Designing a minibinder against curlin

A tyrosine at the very end of the chain stands out at this site on curlin from Alphaproteobacteria: its large ring closes a strand made largely of alanine, valine and isoleucine. Every binding outcome here comes from a computed assessment of a computed structure, not from measurement.

Target sequence: MLIKSALKIVVSSTAVLVASTTMATSAQAFWFNTVNINQFGFENAVAGSQTGVFNHLEFWQDGTWNTAVTAQDGAGNVAAIGQSGFNNQAYGDQFGDCHIAGVGQFGTNHYAETNQSGDCNAVAVLQFGSGQSTTANQVGTGNAAVIVQY

Starting minibinder, 69 residues: NKTLTIILNNGEISVSIDSDDDDDDDDEEKEKRRLKKAKKILNKLKDKLSIKELFVLMIKIALDFVEND

Predicted starting complex, target first:
């Protein structure tokens, strides 16, 4: 059950990237960023910053005391943060173009940090259980990483 | 607890699992075979897929590990 919900969040960010790229190509006269925020429960917090164009940011939180903060600076970056449970923290930073970052946290007291610099780097962090911690740093072009803690 | 890591860095594929508990030799050997297979698949396809397609494949492989562990 929880793994399928995590898959929805990660696959959704991938599907959004494909749709956004297609729409951006078809409507190149549209120079904007998009953000989608869904918060359910109590005392969840999000913060987002988007500088540039064609960036997409998605937050999904269900639970209590979840915190997600993401900054995008450049063009065509996609970030999606999904948190289900209690006291989960996710921080993301994308500098450059074409980066993909996804974080899924399911359970309690997870910490995830993703930092991307350069072009077209991709990262996914999925955390299950309690007390999982990951920092992923990508510098360069065309790098990819998937980390699952369970 | 286990940490499954799949990385493409500078053209190099690595696939690993880090476990807190390794006192079951049968499970460890099956795990090694699954890791080898995943790395082999990714190496065969890394030059044929776009980075987005490869990333999606990496996620699918990772989730298969978790669901069938």
């Amino acid at each position: 059950m929880l793994i399928k919900s995590a898959l929805k969040i990660v696959v959704s960010s991938t599907a959004v990237l494909v749709a956004s790229t297609t729409m951006a190509t078809s409507a190149q006269a549209f120079w904007f960023n998009t953000v989608n925020i869904n918060q359910f429960g109590f005392e969840n917090a999000v913060a987002g910053s988007q500088t540039g164009v064609f960036n997409h940011l998605e937050f999904w939180q269900d639970g209590t005391w979840n915190t997600a903060v993401t900054a995008q600076d450049g063009a065509g970056n996609v970030a999606a943060i999904g948190q289900s449970g209690f006291n989960n923290q996710a921080y993301g930073d994308q500098f450059g173009d074409c980066h993909i970052a996804g974080v899924g946290q399911f359970g309690t007291n997870h910490y995830a940090e993703t930092n991307q610099s350069g072009d077209c780097n991709a990262v996914a962090v999925l955390q299950f259980g309690s007390g999982q911690s990951t920092t992923a740093n990508q510098v360069g072009t065309g790098n990819a990483a998937v980390i699952v803690q369970y | 607890n286990k940490t499954l890591t799949i990385i493409l860095n500078n053209g190099e594929i690595s696939v690993s699992i880090d476990s807190d508990d390794d006192d079951d030799d049968d499970d460890e050997e099956k795990e090694k075979r699954r890791l080898k297979k995943a790395k082999k698949i990714l190496n065969k396809l890394k030059d044929k897929l776009s980075i987005k397609e490869l990333f999606v494949l990496m996620i699918k492989i990772a989730l298969d590990f978790v669901e069938n562990d």

In the starting model, the binder's first strand pairs with the target's last. Binder Lys2, Leu4, Ile6 and Leu8 form backbone hydrogen bonds with target Tyr150, Val148, Val146 and Ala144, respectively, while the binder's second helix lies across the adjoining sheet. Each trial is compared with the reference, the best design up to that point.

1. Q: What happens with Lys2→Ile, at the beginning of the binder's first strand? A: The variant is predicted to bind worse, so lysine stays. Isoleucine keeps both the backbone hydrogen bond and the packing against target Tyr150. Farther away, binder Phe55 loses touch with target Ile100, and binder Leu63 with target Leu7, though it is unclear whether these shifts cause the drop.

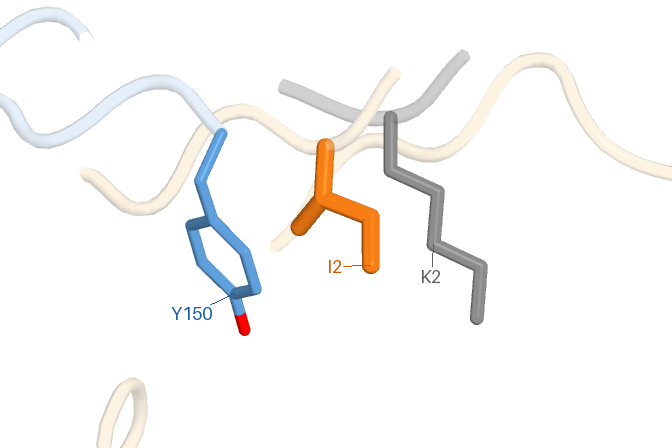
Lys2→Ile beside target Tyr150, with the old side chain in gray, the new one in orange and the target in blue. Each close-up shows one of several predicted models, with close polar atoms joined by dashes; some don't hold up in repeat predictions, and the text doesn't count them.

2. Q: How does an aromatic ring fare at the same position, with Lys2→Phe? A: Predicted affinity is far lower, and the starting design remains the reference. Phenylalanine bonds to and rests against target Tyr150 as lysine does, so the contacts do not explain the loss. Perhaps this strand end suits lysine's flexible chain and water-friendly tip better than a wholly nonpolar group.

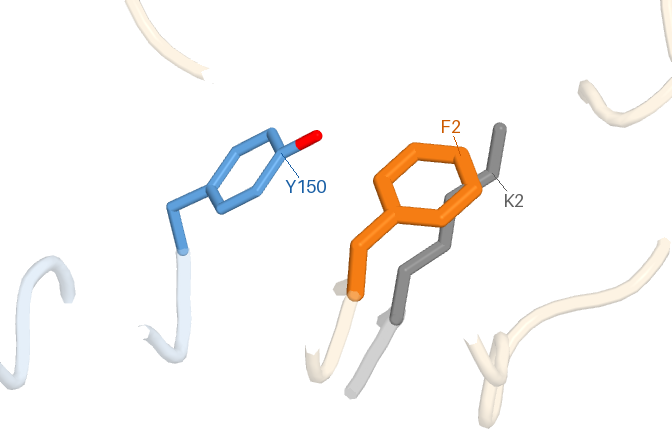
Lys2→Phe next to target Tyr150.

3. Q: What does Ile51→Phe do in the binder's second helix? A: It is predicted to be advantageous, and this variant becomes the reference. Isoleucine lies against target Gly142 alone, whereas phenylalanine also covers Cys120, Ala122, Asn143 and Ala144. These mostly small residues probably leave a shallow surface that suits a broad, flat ring. Binder Ile59 also gains contact with target Val146. The gain comes even though binder Asn10 loses its hydrogen bond to target Asn143, and binder Phe55 and Met58 lose contact with target Ile100 and Ala145, respectively.

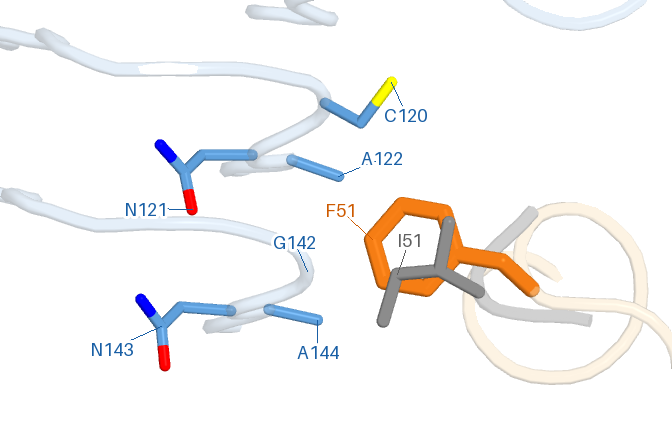
Ile51→Phe among target Cys120, Asn121, Ala122, Gly142, Asn143 and Ala144.

4. Q: How does Thr3→His, in the first strand, compare? A: It ranks lower and is dropped. Both side chains lean on target Gln149, and binder Leu4 even gains packing against target Val148, so no lost contact accounts for the result. Threonine branches close to the backbone, a shape that favors strands, and histidine may support the pairing less well.

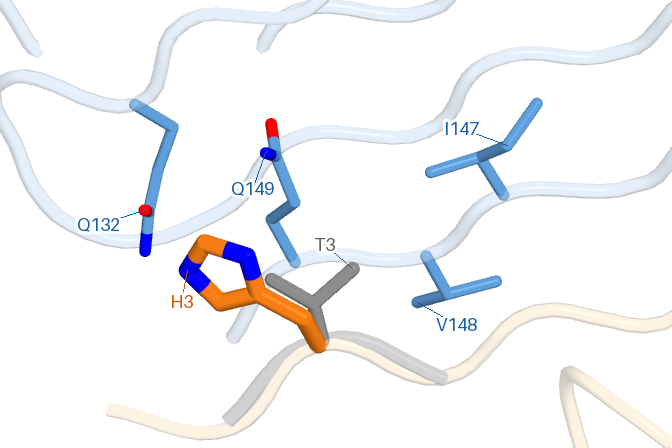
Thr3→His with target Gln132, Ile147, Val148 and Gln149.

5. Q: What follows from Leu63→Met, in the second helix? A: Predicted affinity is about the same, and the reference keeps leucine. Leucine touches target Ile3, Leu7 and Leu126; methionine retains Leu126 and exchanges the others for Phe128. One set of nonpolar neighbors seems to serve as well as the other.

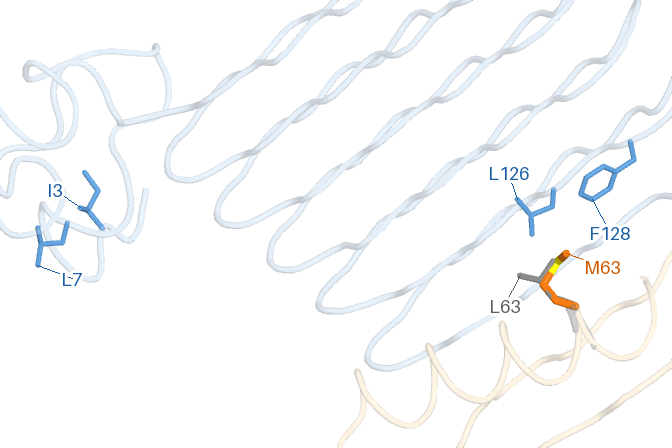
Leu63→Met near target Ile3, Leu7, Leu126 and Phe128.

6. Q: What is the effect of Phe55→Leu, a helical turn from binder Phe51? A: The variant is predicted to bind far worse, so Phe55 stays. The ring spans target Ala122, Val123, Ala124 and Val146, while leucine reaches only Ala122 and Ile100. Being hydrophobic is apparently not enough here: the side chain probably needs the breadth to cover the low alanines and bridge to the neighboring strand.

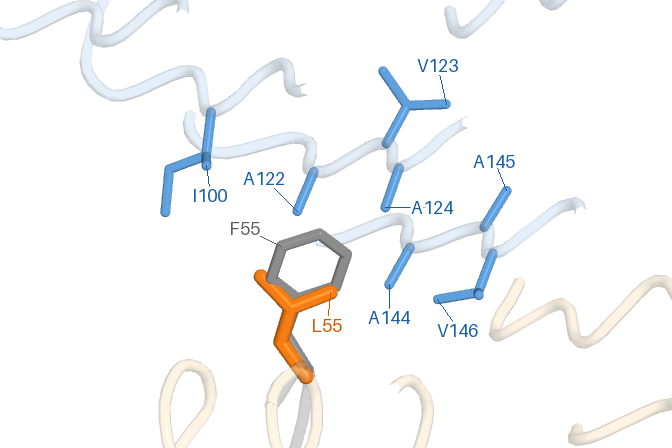
Phe55→Leu over target residues including Ile100, Ala122, Val123, Ala124 and Val146.

7. Q: How does the first strand respond to Thr5→Val? A: The change is predicted to be tolerated, with no clear gain, and is not kept. Threonine only grazes target Val146 and Ile147. Valine, similar in shape but lacking the hydroxyl, settles against Ile147, and binder Asn9 gains a hydrogen bond to target Asn143. Added contacts need not raise predicted affinity.

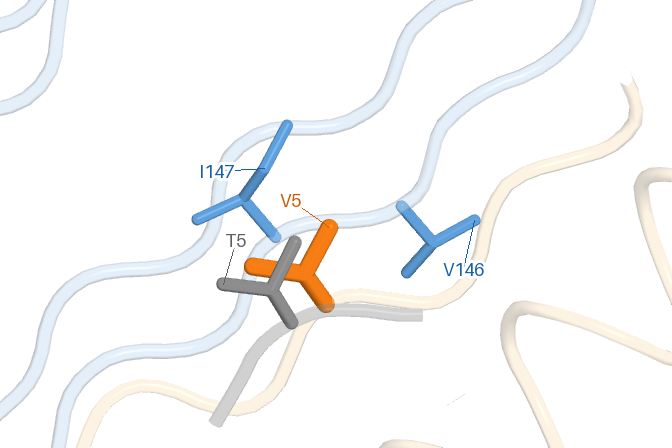
Thr5→Val alongside target Val146 and Ile147.

8. Q: What happens when Leu4→Ile in the strand joins Phe51→Met, Phe55→Val and Glu67→Trp in the second helix? A: This variant comes out far behind in the prediction and is discarded. Of the target patch beneath binder Phe51, methionine holds only Ala122 and Gly142, and binder Val55 merely skims the sheet. Binder Ile4 keeps its backbone bond to target Val148 and adds contact with Tyr150. Binder Glu67 brushes target Ile3, while tryptophan finds no lasting partner. Elsewhere, binder Ala62 replaces Val66 against target Val148. Losing both rings is a plausible cause, but the changes are not separated.

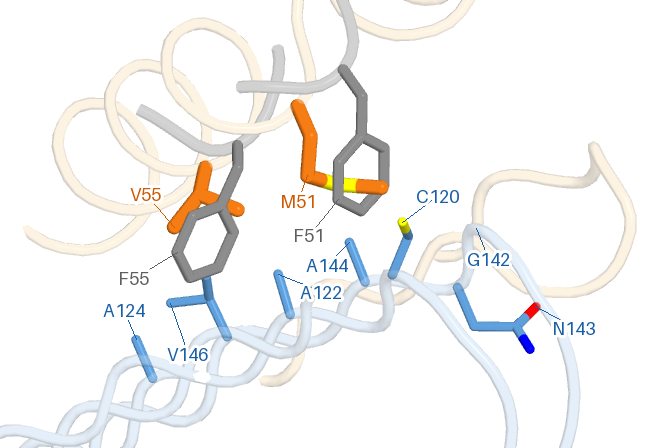
Phe51→Met and Phe55→Val with target residues including Cys120, Ala122, Ala124, Gly142, Ala144 and Val146.

9. Q: Where does Leu63→Tyr place the design? A: It ranks about level with the reference, which is unchanged. Tyrosine gives up leucine's contacts with target Ile3, Leu7 and Leu126 and forms no consistent new ones. Meanwhile binder Met58 reaches target Ala145, and binder Asp69 hydrogen-bonds to target Tyr150. Either these compensate, or position 63 contributes little.

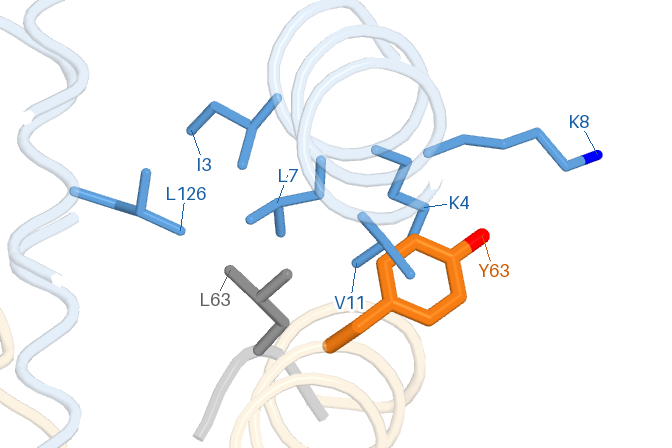
Leu63→Tyr with target Ile3, Lys4, Leu7, Lys8, Val11 and Leu126.

10. Q: What do Lys2→Arg, Leu8→Ala, Asn10→Gly and Leu63→Met do together? A: They are predicted to be very damaging, and none is kept. The binder cannot be placed reliably, so its new contacts are unknown. In the reference, binder Lys2 and Leu8 hold opposite ends of the strand pairing, at target Tyr150 and Ala144, while binder Asn10 sits in a loop just touching target Asn143. Since Leu63→Met alone is neutral, suspicion falls on the other changes or their combination.

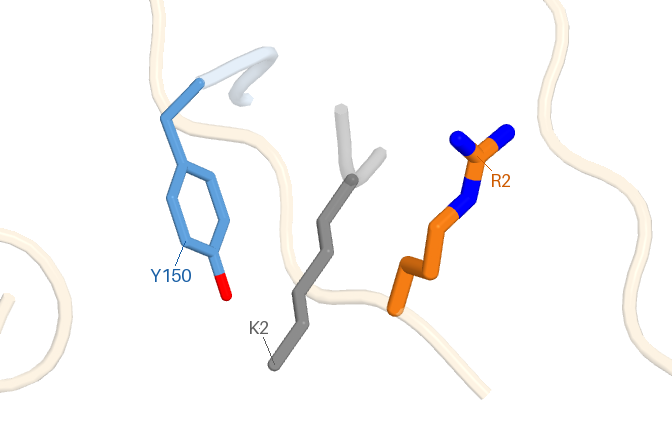
Lys2→Arg beside target Tyr150, with the variant superimposed on the reference's pose.

11. Q: What about Ile6→Ser, in the middle of the paired strand? A: Predicted affinity is lower, and isoleucine stays. The backbone hydrogen bond to target Val146 survives, leaving no explanation in the contacts. Small, polar serine favors strands less than isoleucine does, and it may also weaken the binder's own hydrophobic core.

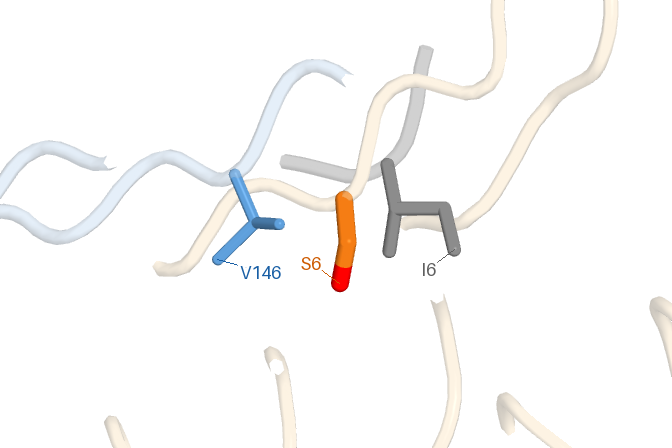
Ile6→Ser opposite target Val146.

12. Q: How does Lys2→Leu fare? A: It ranks far lower, and the reference stands. Leucine preserves lysine's backbone bond and packing with target Tyr150. Isoleucine, phenylalanine and leucine thus all keep these contacts yet fall behind in the prediction, suggesting that lysine's charge or flexibility matters in a way the contacts do not show.

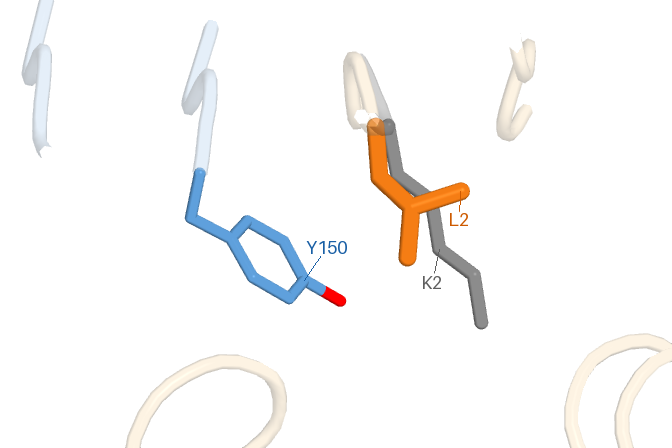
Lys2→Leu next to target Tyr150.

13. Q: What results from combining Lys2→Asn, Asn10→His, Leu63→Phe and Val66→Leu? A: The combination is predicted to bind worse and is set aside. Binder Asn2 keeps the contacts with target Tyr150, and binder His10, like asparagine, hardly meets target Asn143. In the helix, Phe63 retains only target Leu126, while binder Leu66 keeps target Val148 and Tyr150 and trades Ile3 for Phe128. Binder Phe51 gains target Asn121, but binder Ile59 loses target Val146. Replacing Lys2 could be responsible, though this trial cannot single it out.

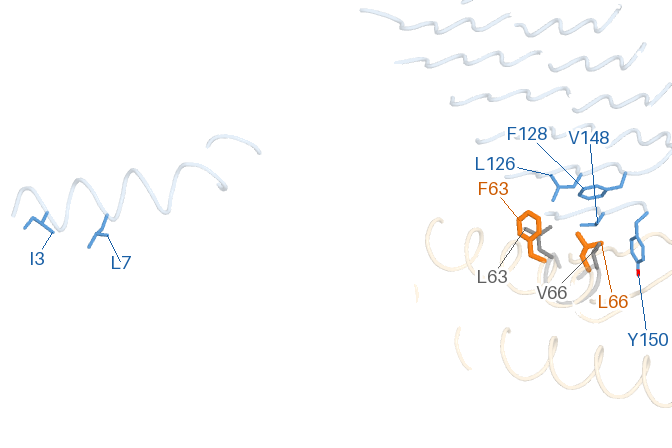
Val66→Leu and Leu63→Phe among target Ile3, Leu7, Leu126, Phe128, Val148 and Tyr150.

14. Q: What do Asn1→Ser, Asn9→Gln, Asp26→Glu and Val56→Phe do together? A: The variant comes out ahead in the prediction, and all four changes enter the reference. Before and after, binder position 1 only brushes target Gln132 and Tyr150, and binder position 9 only brushes target Asn143. Position 26, in the binder's first helix, has no regular target partner either way. In the second helix, Val56 touches target Thr14, whereas phenylalanine makes no persistent contact. Binder Asp69 gains a hydrogen bond to target Tyr150, which may help, but that bond also appears in trials 8 and 9 without a net benefit. No single change can be credited.

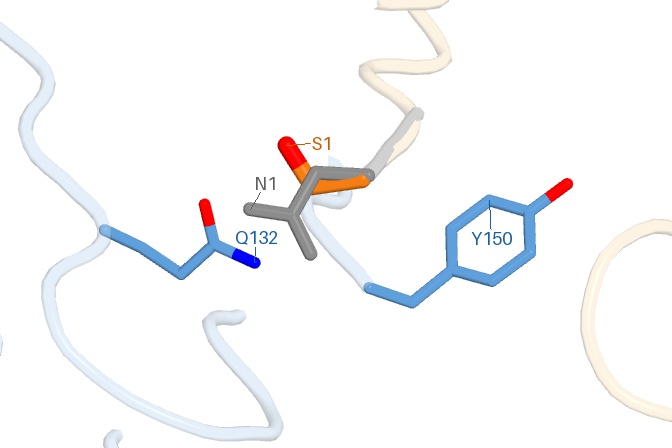
Asn1→Ser near target Gln132 and Tyr150.

15. Q: How does the set Lys2→Tyr, Leu4→Trp, Phe55→Asn and Asp69→Arg compare? A: Its predicted affinity is far lower, so the reference holds. The modelled placement is too uncertain to give new contacts. In the reference, binder Lys2 and Asp69 both engage target Tyr150, binder Leu4 pairs with target Val148, and binder Phe55 covers the nonpolar patch around target Ala124. Polar asparagine probably suits that patch poorly, but any of the four changes may contribute.

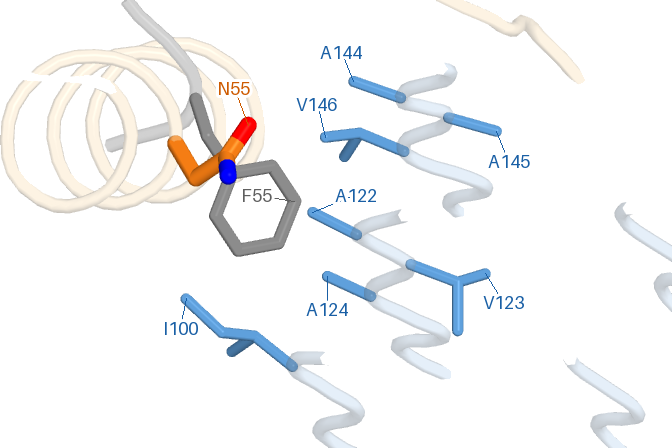
Phe55→Asn with target residues including Ile100, Ala122, Val123, Ala124 and Val146.

16. Q: What does Leu8→Phe do near the end of the first strand? A: The prediction is essentially a tie, and leucine is retained. Phenylalanine keeps the backbone bond to target Ala144 but loses leucine's packing there, while binder Met58 picks up target Ala145. The backbone pairing may matter more here than the exact shape of a large nonpolar side chain.

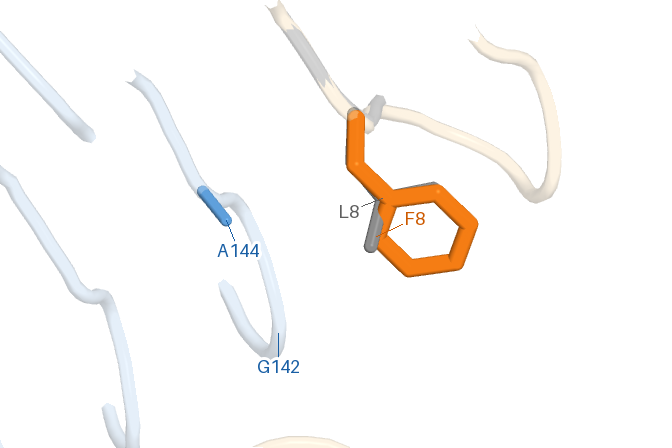
Leu8→Phe near target Gly142 and Ala144, with the reference binder superimposed on the variant's pose.

17. Q: What happens with Lys52→Phe, Phe55→Met, Met58→Asp and Val66→Gln, all in the second helix? A: The design is predicted to bind far worse, and nothing carries forward. No dependable arrangement of the complex emerges. The original residues form a stripe across the target: binder Lys52 meets target Ile100, binder Phe55 and Met58 share target Val146, and binder Val66 meets target Val148 and Tyr150. Burying charged aspartate or polar glutamine on this surface is likely costly, though that cannot be separated from the other changes, including the loss of Phe55.

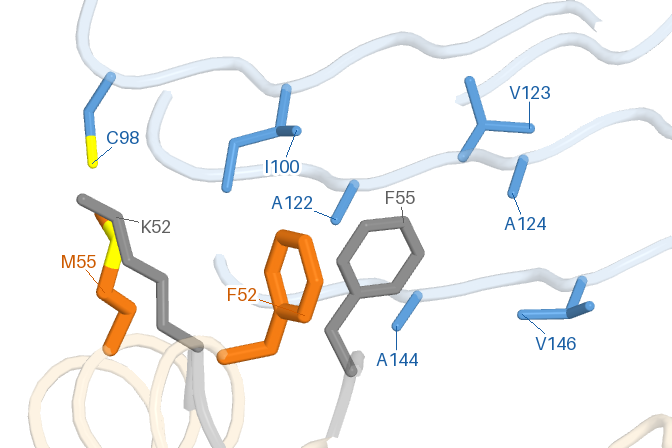
Phe55→Met and Lys52→Phe near target residues including Cys98, Ile100, Ala122, Ala124 and Val146, with the variant superimposed on the reference's pose.

18. Q: What is the effect of Ile7→Thr in the binder's first strand? A: It is predicted to be tolerated without a clear benefit, so isoleucine stays. Isoleucine scarcely reaches target Ala144 and Ala145, while threonine rests against Ala145. Both branch near the backbone, which may preserve the strand despite their different polarity.

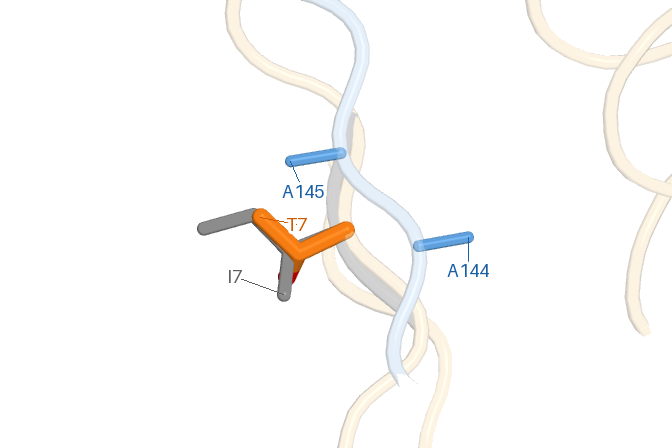
Ile7→Thr beside target Ala144 and Ala145.

The best design overall is that of trial 14, which is predicted to bind far better than the start and has a confidently modelled interface. It carries Ile51→Phe together with Asn1→Ser, Asn9→Gln, Asp26→Glu and Val56→Phe.

Final sequence: SKTLTIILQNGEISVSIDSDDDDDDEDEEKEKRRLKKAKKILNKLKDKLSFKELFFLMIKIALDFVEND

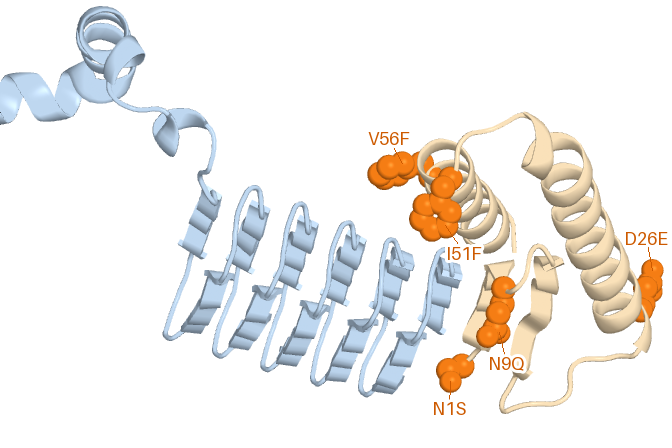
The whole final complex, with the target in pale blue, the binder in pale orange and the side chains that differ from the start as orange spheres.

Against this target, the predictions favor a strand paired with curlin's last strand and a helix covering the neighboring sheet. Binder positions 2, 4, 6 and 8 supply the backbone hydrogen bonds, yet side chains matter even when those bonds persist. Lysine is preferred to nonpolar residues at 2, threonine to histidine at 3, and isoleucine to serine at 6. Valine at 5, threonine at 7 and phenylalanine at 8 are each predicted to be tolerated.

On the helix, the predictions favor phenylalanine at binder positions 51 and 55, spread over the small side chains around target Ala122. Binder Met58, Ile59 and Val66 extend the nonpolar face along target Val146 and Val148, and binder Asp69 hydrogen-bonds to target Tyr150, although none of these positions is tested alone. Binder position 63 accepts leucine, methionine or tyrosine. The predictions argue against making position 2 hydrophobic, shrinking either ring and, less certainly, putting polar or charged groups on the helix's nonpolar face.